The target was CutA, an archaeal divalent-cation tolerance protein. Its site was a largely helical surface bordered by loops, and the binder was a 116-residue nanobody.

Target sequence: MTGTVKLIKTTLPGSWKEFEVNIFSQSLLSAGAACVSHSSVVSMYNWDGKVASENEWALEVKVSAMLIDKIVEQISESHPYDIPQILIGDYTTSKGYFDWVENCFHDK

Starting nanobody: QVQLVESGGGLVQPRGSLRLSCAASGFEYEIKIMSWYRQAPGKEREMVSTILLEDGETNYSDSVKGRFTISRDNAKNTVYLHMNSLKPEDTAVYYCNAMTLYIIPWGQGTQVTVSS

Co-folded model of the target and the binder:
Amino acid sequence: MTGTVKLIKTTLPGSWKEFEVNIFSQSLLSAGAACVSHSSVVSMYNWDGKVASENEWALEVKVSAMLIDKIVEQISESHPYDIPQILIGDYTTSKGYFDWVENCFHDK
Amino acid sequence: QVQLVESGGGLVQPRGSLRLSCAASGFEYEIKIMSWYRQAPGKEREMVSTILLEDGETNYSDSVKGRFTISRDNAKNTVYLHMNSLKPEDTAVYYCNAMTLYIIPWGQGTQVTVSS
Repeated sequence: MTGTVKLIKTTLPGSWKEFEVNIFSQSLLSAGAACVSHSSVVSMYNWDGKVASENEWALEVKVSAMLIDKIVEQISESHPYDIPQILIGDYTTSKGYFDWVENCFHDK
Repeated sequence: QVQLVESGGGLVQPRGSLRLSCAASGFEYEIKIMSWYRQAPGKEREMVSTILLEDGETNYSDSVKGRFTISRDNAKNTVYLHMNSLKPEDTAVYYCNAMTLYIIPWGQGTQVTVSS
């Protein structure tokens, strides 16, 4: 009793207020994503030969496999970073949640 | 056609001033936030300033606080970036961004060069 949905992970600048994160998230819901969650994280990474440590907003986007290319393109085109993190994974979920995700696509 | 058109860039001396403009047109949806970003050669694009159009609340990066001011013309779909006390490290392409509940388009950018 399972189905598979797509999960997209991306990050937004920690300098954004939560209001900006909410509008970015709403634009993905408008494009057909089923759910967008955000949390505060600290990211460490190598940049220009040095280790950076920055506050960011982590986003998780649940979306139908039917919409993955559309949602990825919208994230890429809207994103404030030059090279944004966009990670895509498959997740097995209950049939009920799978059906709910698929119905969000049809309502758009 | 949604458009964001930046203008006002150019070459300026250190400690000089410039005013950038971003004119928005063709939007079918309410613009909630307008922002300025910049990207210097070899660096990541970074936020410079934002303005929430409903109430005028502003946000600034630490690197420009006290030197730059974002403002909106109440009668126009235009935002400005007033740049004072310019430094060579402010040299970059400056981009306008508008956020709606549906689309978040970017302008083409305007070059600001602060000669040393």

Residues are numbered sequentially along each chain, not by an antibody scheme. All structures and binding outcomes here were predictions, with no measurements behind them.

At the start, the nanobody's K32 and I33 in CDR1 and L52 in CDR2 covered a helical patch formed by target F19, E20 and I23. In CDR3, M99, L101, Y102 and I104 spread across the helices, while framework residues Y37, Q39 and W106 reached the target's loops. Each variant was made from the best design so far, called the parent sequence, and compared with it.

The first variant, L52F with L101V, was a large predicted regression from the parent sequence. L52 had rested on target F19, while L101 had packed against target Q26 and hydrogen-bonded through its backbone to S30. The variant could not be placed reliably on the target, so neither the bulkier ring nor the shorter, branched valine could be singled out.

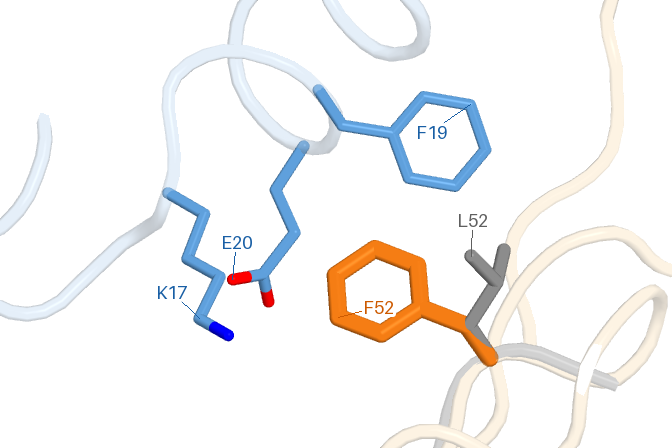
L52F overlaid on the parent's pose near target K17, F19 and E20, with the old side chain gray, the new one orange and target residues blue. Throughout, dashed lines are the polar contacts of just the one model drawn; the text follows the consensus of the predictions, so the two can differ.

With I33V and L52Q, predicted affinity improved. Valine, one carbon smaller than isoleucine, kept the contact with target F19 but gave up E20 and I23. Glutamine lay against F19 as leucine had, and its polar tip may have suited a partly exposed position. The contacts alone did not explain the gain or assign it to either mutation. Both entered the parent sequence.

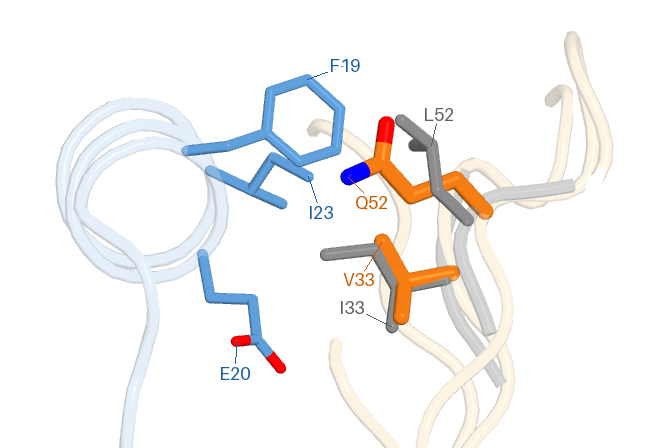
I33V and L52Q beside target F19, E20 and I23.

L101F was classed as strongly affinity-reducing in the prediction. Phenylalanine retained leucine's packing on target I23 and Q26 and the backbone bond to S30, and added a backbone bond to S27. Elsewhere, however, binder R45 lost its salt bridge to target D82, binder N59 left target K17, and binder Y102 lost its backbone bond to target Q74. In this parent, accommodating the ring may have shifted the whole nanobody.

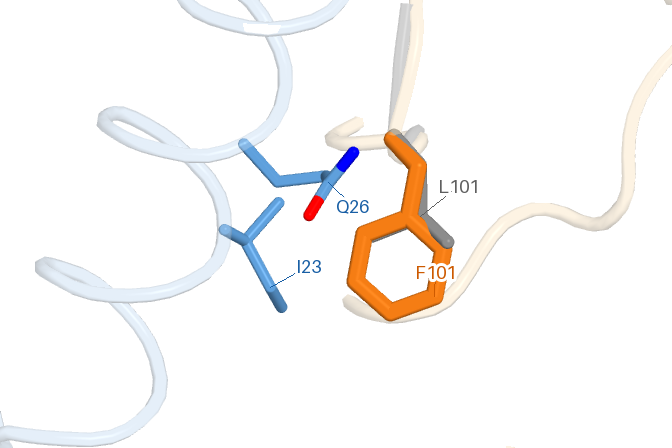
L101F beside target I23 and Q26.

Pairing E54D with L101F sharply decreased the binder's computed affinity. E54 had made no lasting contact with the target, whereas L101 had lain against target I23 and Q26. No dependable binding geometry emerged. Since L101F alone had already hurt this parent, it was the likelier cause, although the shorter acid was not tested separately.

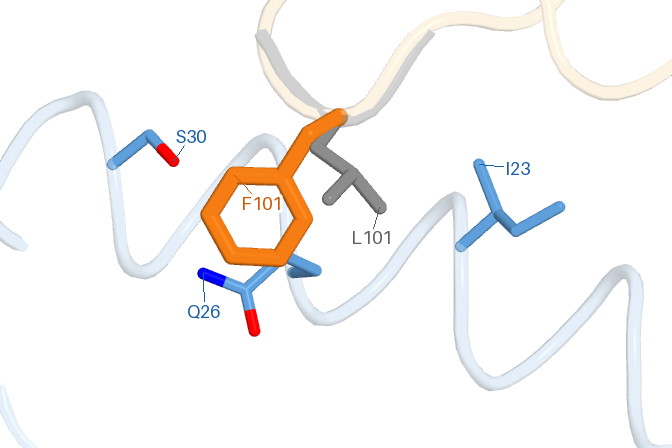
L101F overlaid on the parent's pose near target I23, Q26 and S30.

S35G with L101K was a steep modelled step down from the parent sequence. Binder S35 had only grazed target E20, and the new residues' contacts were unknown because the complex was too uncertain. Lysine would bring a charge next to the target's nonpolar I23, and glycine could loosen the nanobody's backbone, so either might have contributed.

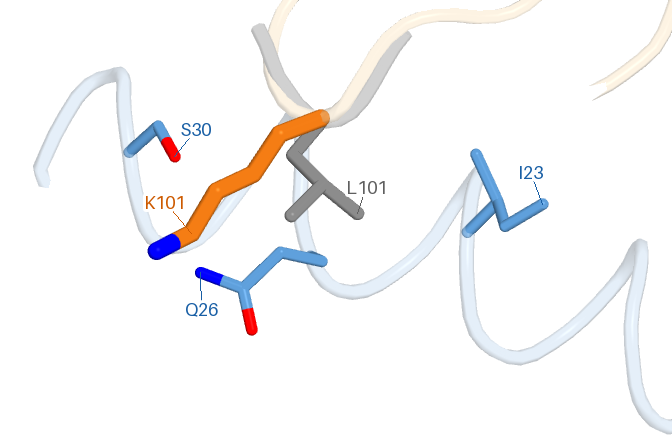
L101K overlaid on the parent's pose near target I23, Q26 and S30.

For S35N with L101N, expected affinity worsened greatly. These mutations enlarged the side chain near target E20 and replaced the leucine on target I23 and Q26 with a polar amide. Again, no trustworthy pose resulted. Burying an amide without hydrogen-bond partners is costly, which offered a possible explanation at either position.

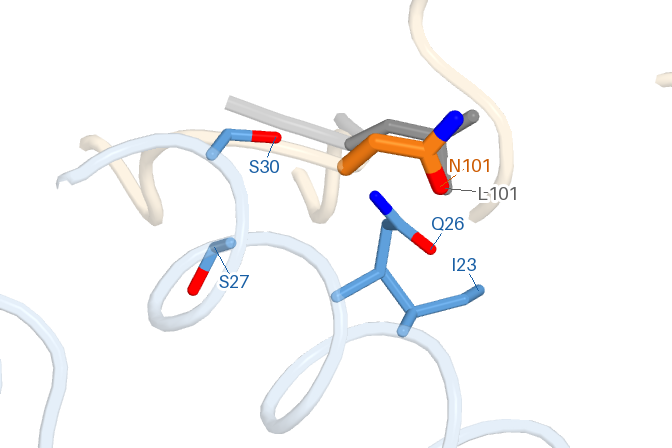
L101N overlaid on the parent's pose near target I23, Q26, S27 and S30.

K32L was predicted to be affinity-enhancing. Both lysine and leucine packed against target I23, but leucine did so without carrying a charge toward that hydrocarbon side chain. This closer chemical match probably outweighed the loss of contact between binder N59 and target K17. Because the mutation came alone, the gain could be credited to it, and it joined I33V and L52Q in the parent sequence.

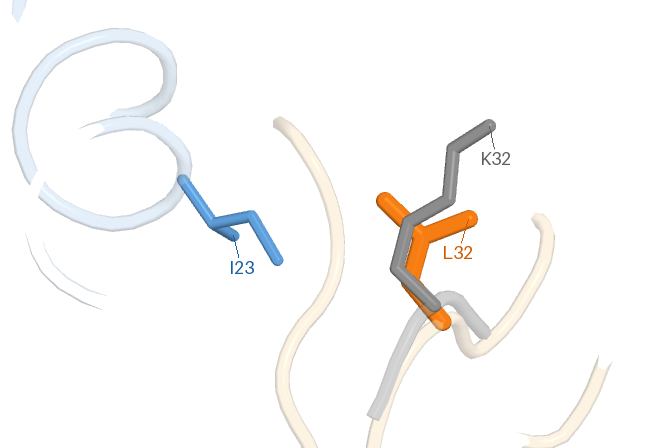
K32L beside target I23.

Together, L53M and D55S did not appreciably alter the binder's predicted affinity. Neither CDR2 position held a steady contact with the target before or after, which probably explained why a more flexible side chain and a removed charge mattered so little. Binder W106 stopped packing against target S78 at no evident cost. The parent sequence was retained.

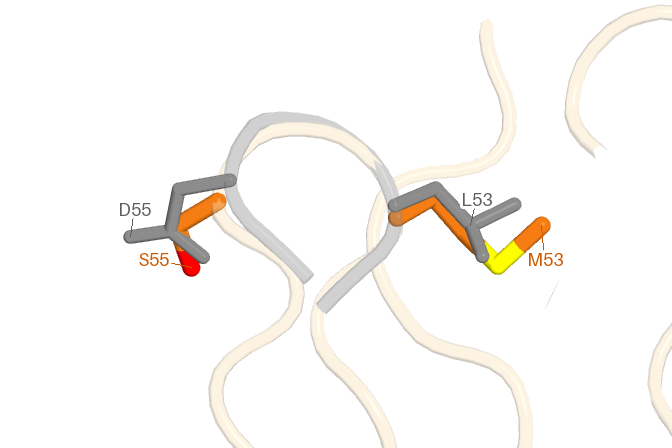
L53M and D55S, with no target residue near enough to be drawn.

L101F, now made in the parent containing L32, brought essentially no change in modelled binding. The ring preserved the packing on target I23 and Q26 and the backbone bond to S30, while binder W106 lost its packing on target S78 and H79. The same mutation had been very damaging alongside K32. Since binder positions 32 and 101 both touched target I23, one may have influenced what the other could accommodate. Phenylalanine was not kept, but it showed that a mutation's effect can depend on its background.

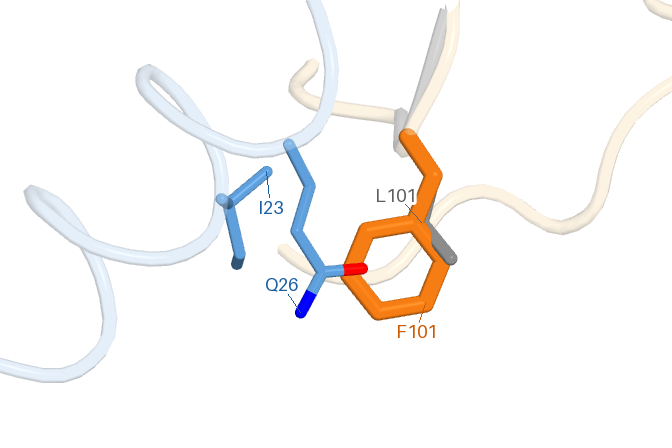
L101F beside target I23 and Q26.

With Q52F and T100F, computed affinity fell steeply. Q52 had leaned on target F19, and T100 had only brushed target I23 and S27. The variant had no reliable placement, though crowding by either new ring was plausible. Both variants carrying F52 had now fared badly, each with a second mutation that prevented a clean attribution.

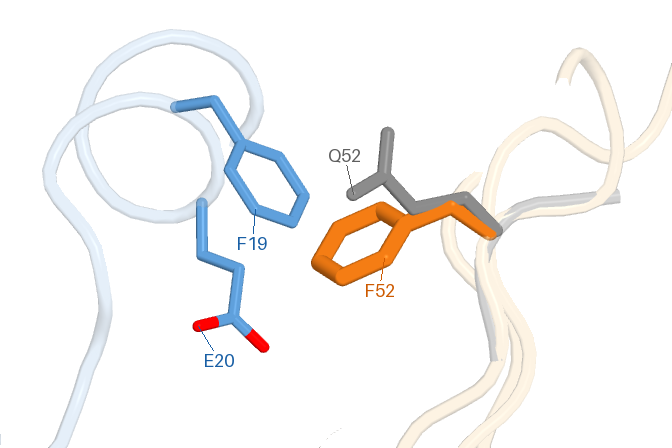
Q52F overlaid on the parent's pose near target F19 and E20.

N59T with I104L was classed as severely reducing predicted affinity. N59 had scarcely reached target K17, whereas I104 had nestled against target F24 and S78. That made position 104 the stronger suspect, since leucine has isoleucine's size but branches at a different carbon. With no credible complex and two mutations at once, this remained an inference.

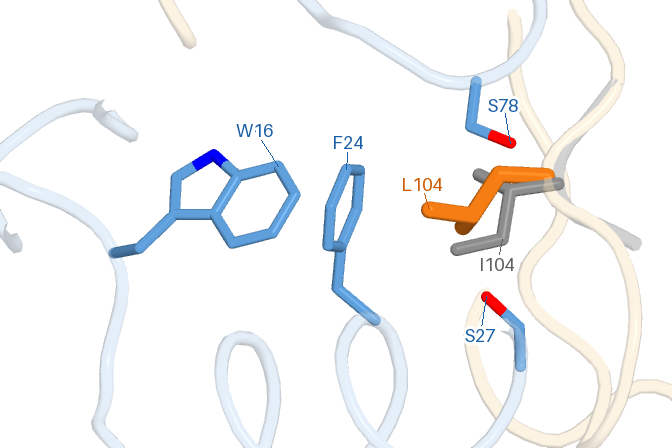
I104L overlaid on the parent's pose near target W16, F24, S27 and S78.

Combining S35N with Y102Q decreased the binder's expected affinity. Asparagine at 35 made only glancing contact with target E20, as serine had. Glutamine at 102 kept the backbone bond to target Q74 but lost tyrosine's packing on S30, and binder W106 no longer packed against target S78. Losing the broad aromatic face at 102 was a plausible cause, although S35N could not be excluded.

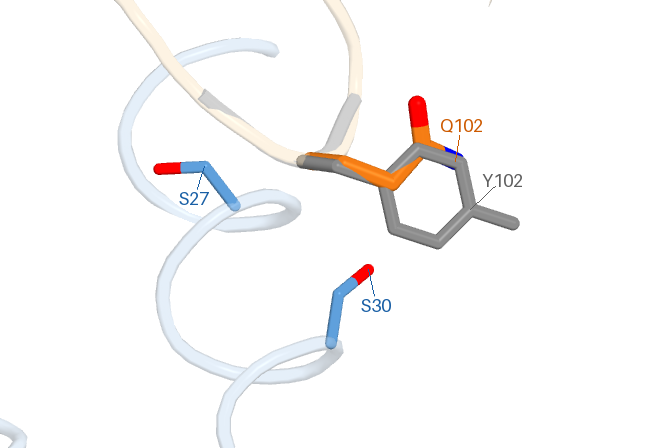
Y102Q beside target S27 and S30.

D55S alone was about level with the parent sequence in predicted binding. Neither aspartate nor serine engaged the target steadily, consistent with the earlier paired mutation. Binder M99 gained a contact with target F24, but this brought no clear benefit, and the mutation was not carried forward.

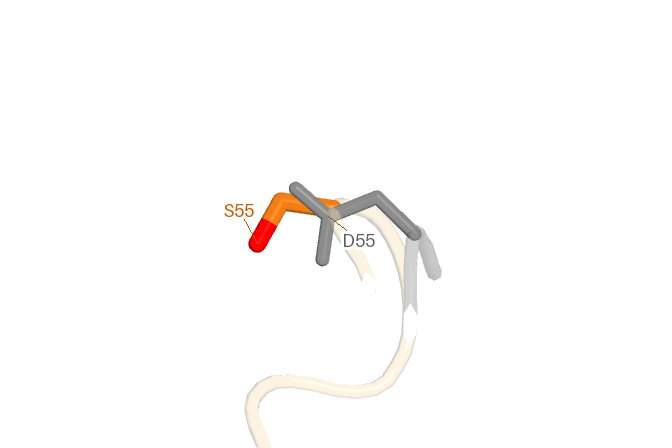
D55S, with no target residue close enough to be shown.

After I104P, modelled affinity was far worse. Proline still touched target S78 but no longer reached F24. Nearby, binder Y102 lost its backbone bond to target Q74, and binder W106 lost both its hydrogen bond and its packing with target S78. Proline restricts the backbone and lacks an amide hydrogen, so it may have distorted this end of CDR3. New contacts from binder T50 to target E20, and from binder N59 to target S15 and K17, did not compensate.

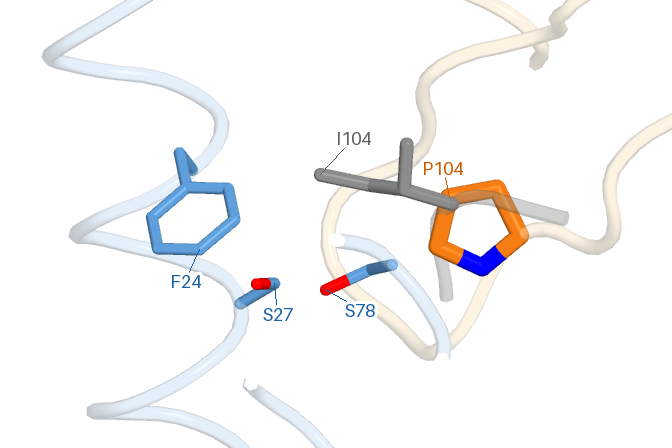
I104P beside target F24, S27 and S78.

L101G was computed to be roughly affinity-neutral. Removing the side chain erased the packing on target I23 and Q26, and binder W106 also lost its packing on target S78, yet the backbone bond to target S30 survived. In this parent, position 101 seemed to matter more for its backbone than for its side chain. Leucine stayed in the parent sequence.

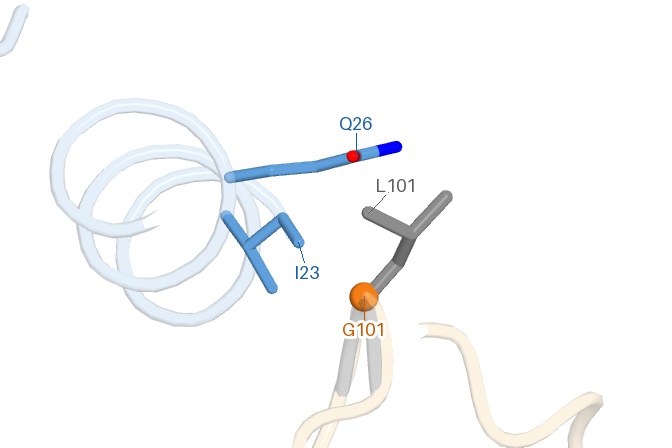
L101G beside target I23 and Q26.

L101I with I103T left the binder's predicted affinity about the same. Isoleucine lost target I23, kept Q26 and the backbone bond to S30, and added a backbone bond to S27. Position 103 only skimmed target S27 as either residue, which may be why a polar threonine was tolerated. Binder W106 again lost its packing on target S78, and neither mutation was adopted.

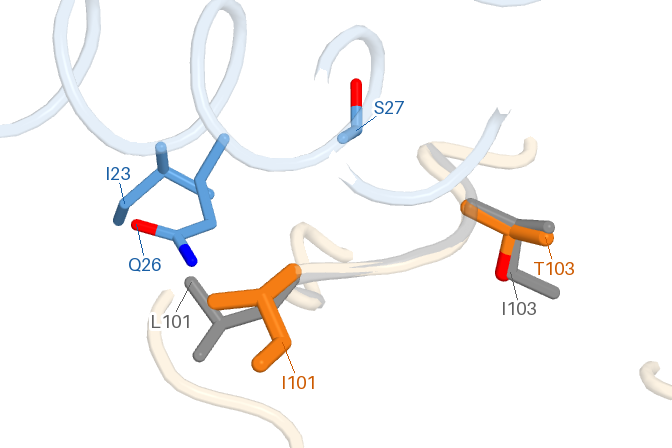
L101I and I103T beside target I23, Q26 and S27.

The best design overall carried K32L, I33V and L52Q. It was predicted to bind far better than the starting nanobody, and its interface was modelled with confidence.

Final sequence: QVQLVESGGGLVQPRGSLRLSCAASGFEYEILVMSWYRQAPGKEREMVSTIQLEDGETNYSDSVKGRFTISRDNAKNTVYLHMNSLKPEDTAVYYCNAMTLYIIPWGQGTQVTVSS

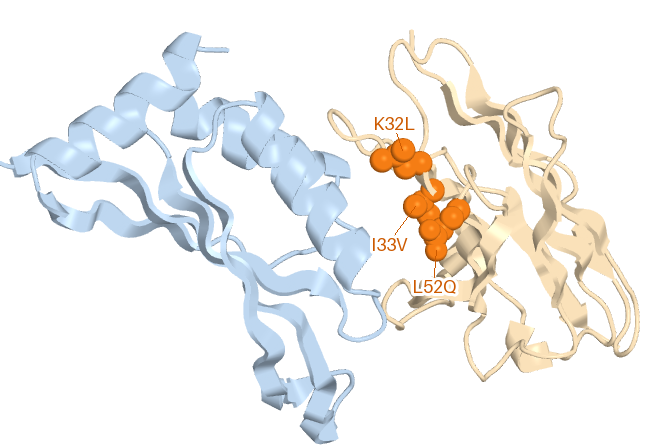
The whole final complex, with the target pale blue, the binder pale orange and the side chains changed by K32L, I33V and L52Q as orange spheres.

The predictions favored modest, uncharged side chains over the target's F19 and I23: leucine rather than lysine at binder position 32, and valine at 33 together with glutamine at 52. In CDR3, they favored keeping the aromatic Y102 against target S30 and the branched, nonpolar I104 against target F24 and S78, along with the backbone bonds from binder 101 and 102 to target S30 and Q74. Binder M99, never varied, packed on target W16, E20 and I23. The framework, also untested, completed the interface, with Y37 bonding to target W16, Q39 and R45 engaging target D82, E44 resting on target W47, and W106 covering target S78 to P80.

The predictions argued most directly against proline at binder position 104, and against phenylalanine at 101 while K32 remained. Evidence against F52, F100, Q102, L104, T59, glycine or asparagine at 35, and valine, lysine or asparagine at 101 came only from paired mutations. With L32 in place, position 101 accepted glycine, isoleucine or phenylalanine, but these, like the mutations at 53, 55 and 103, offered no predicted gain.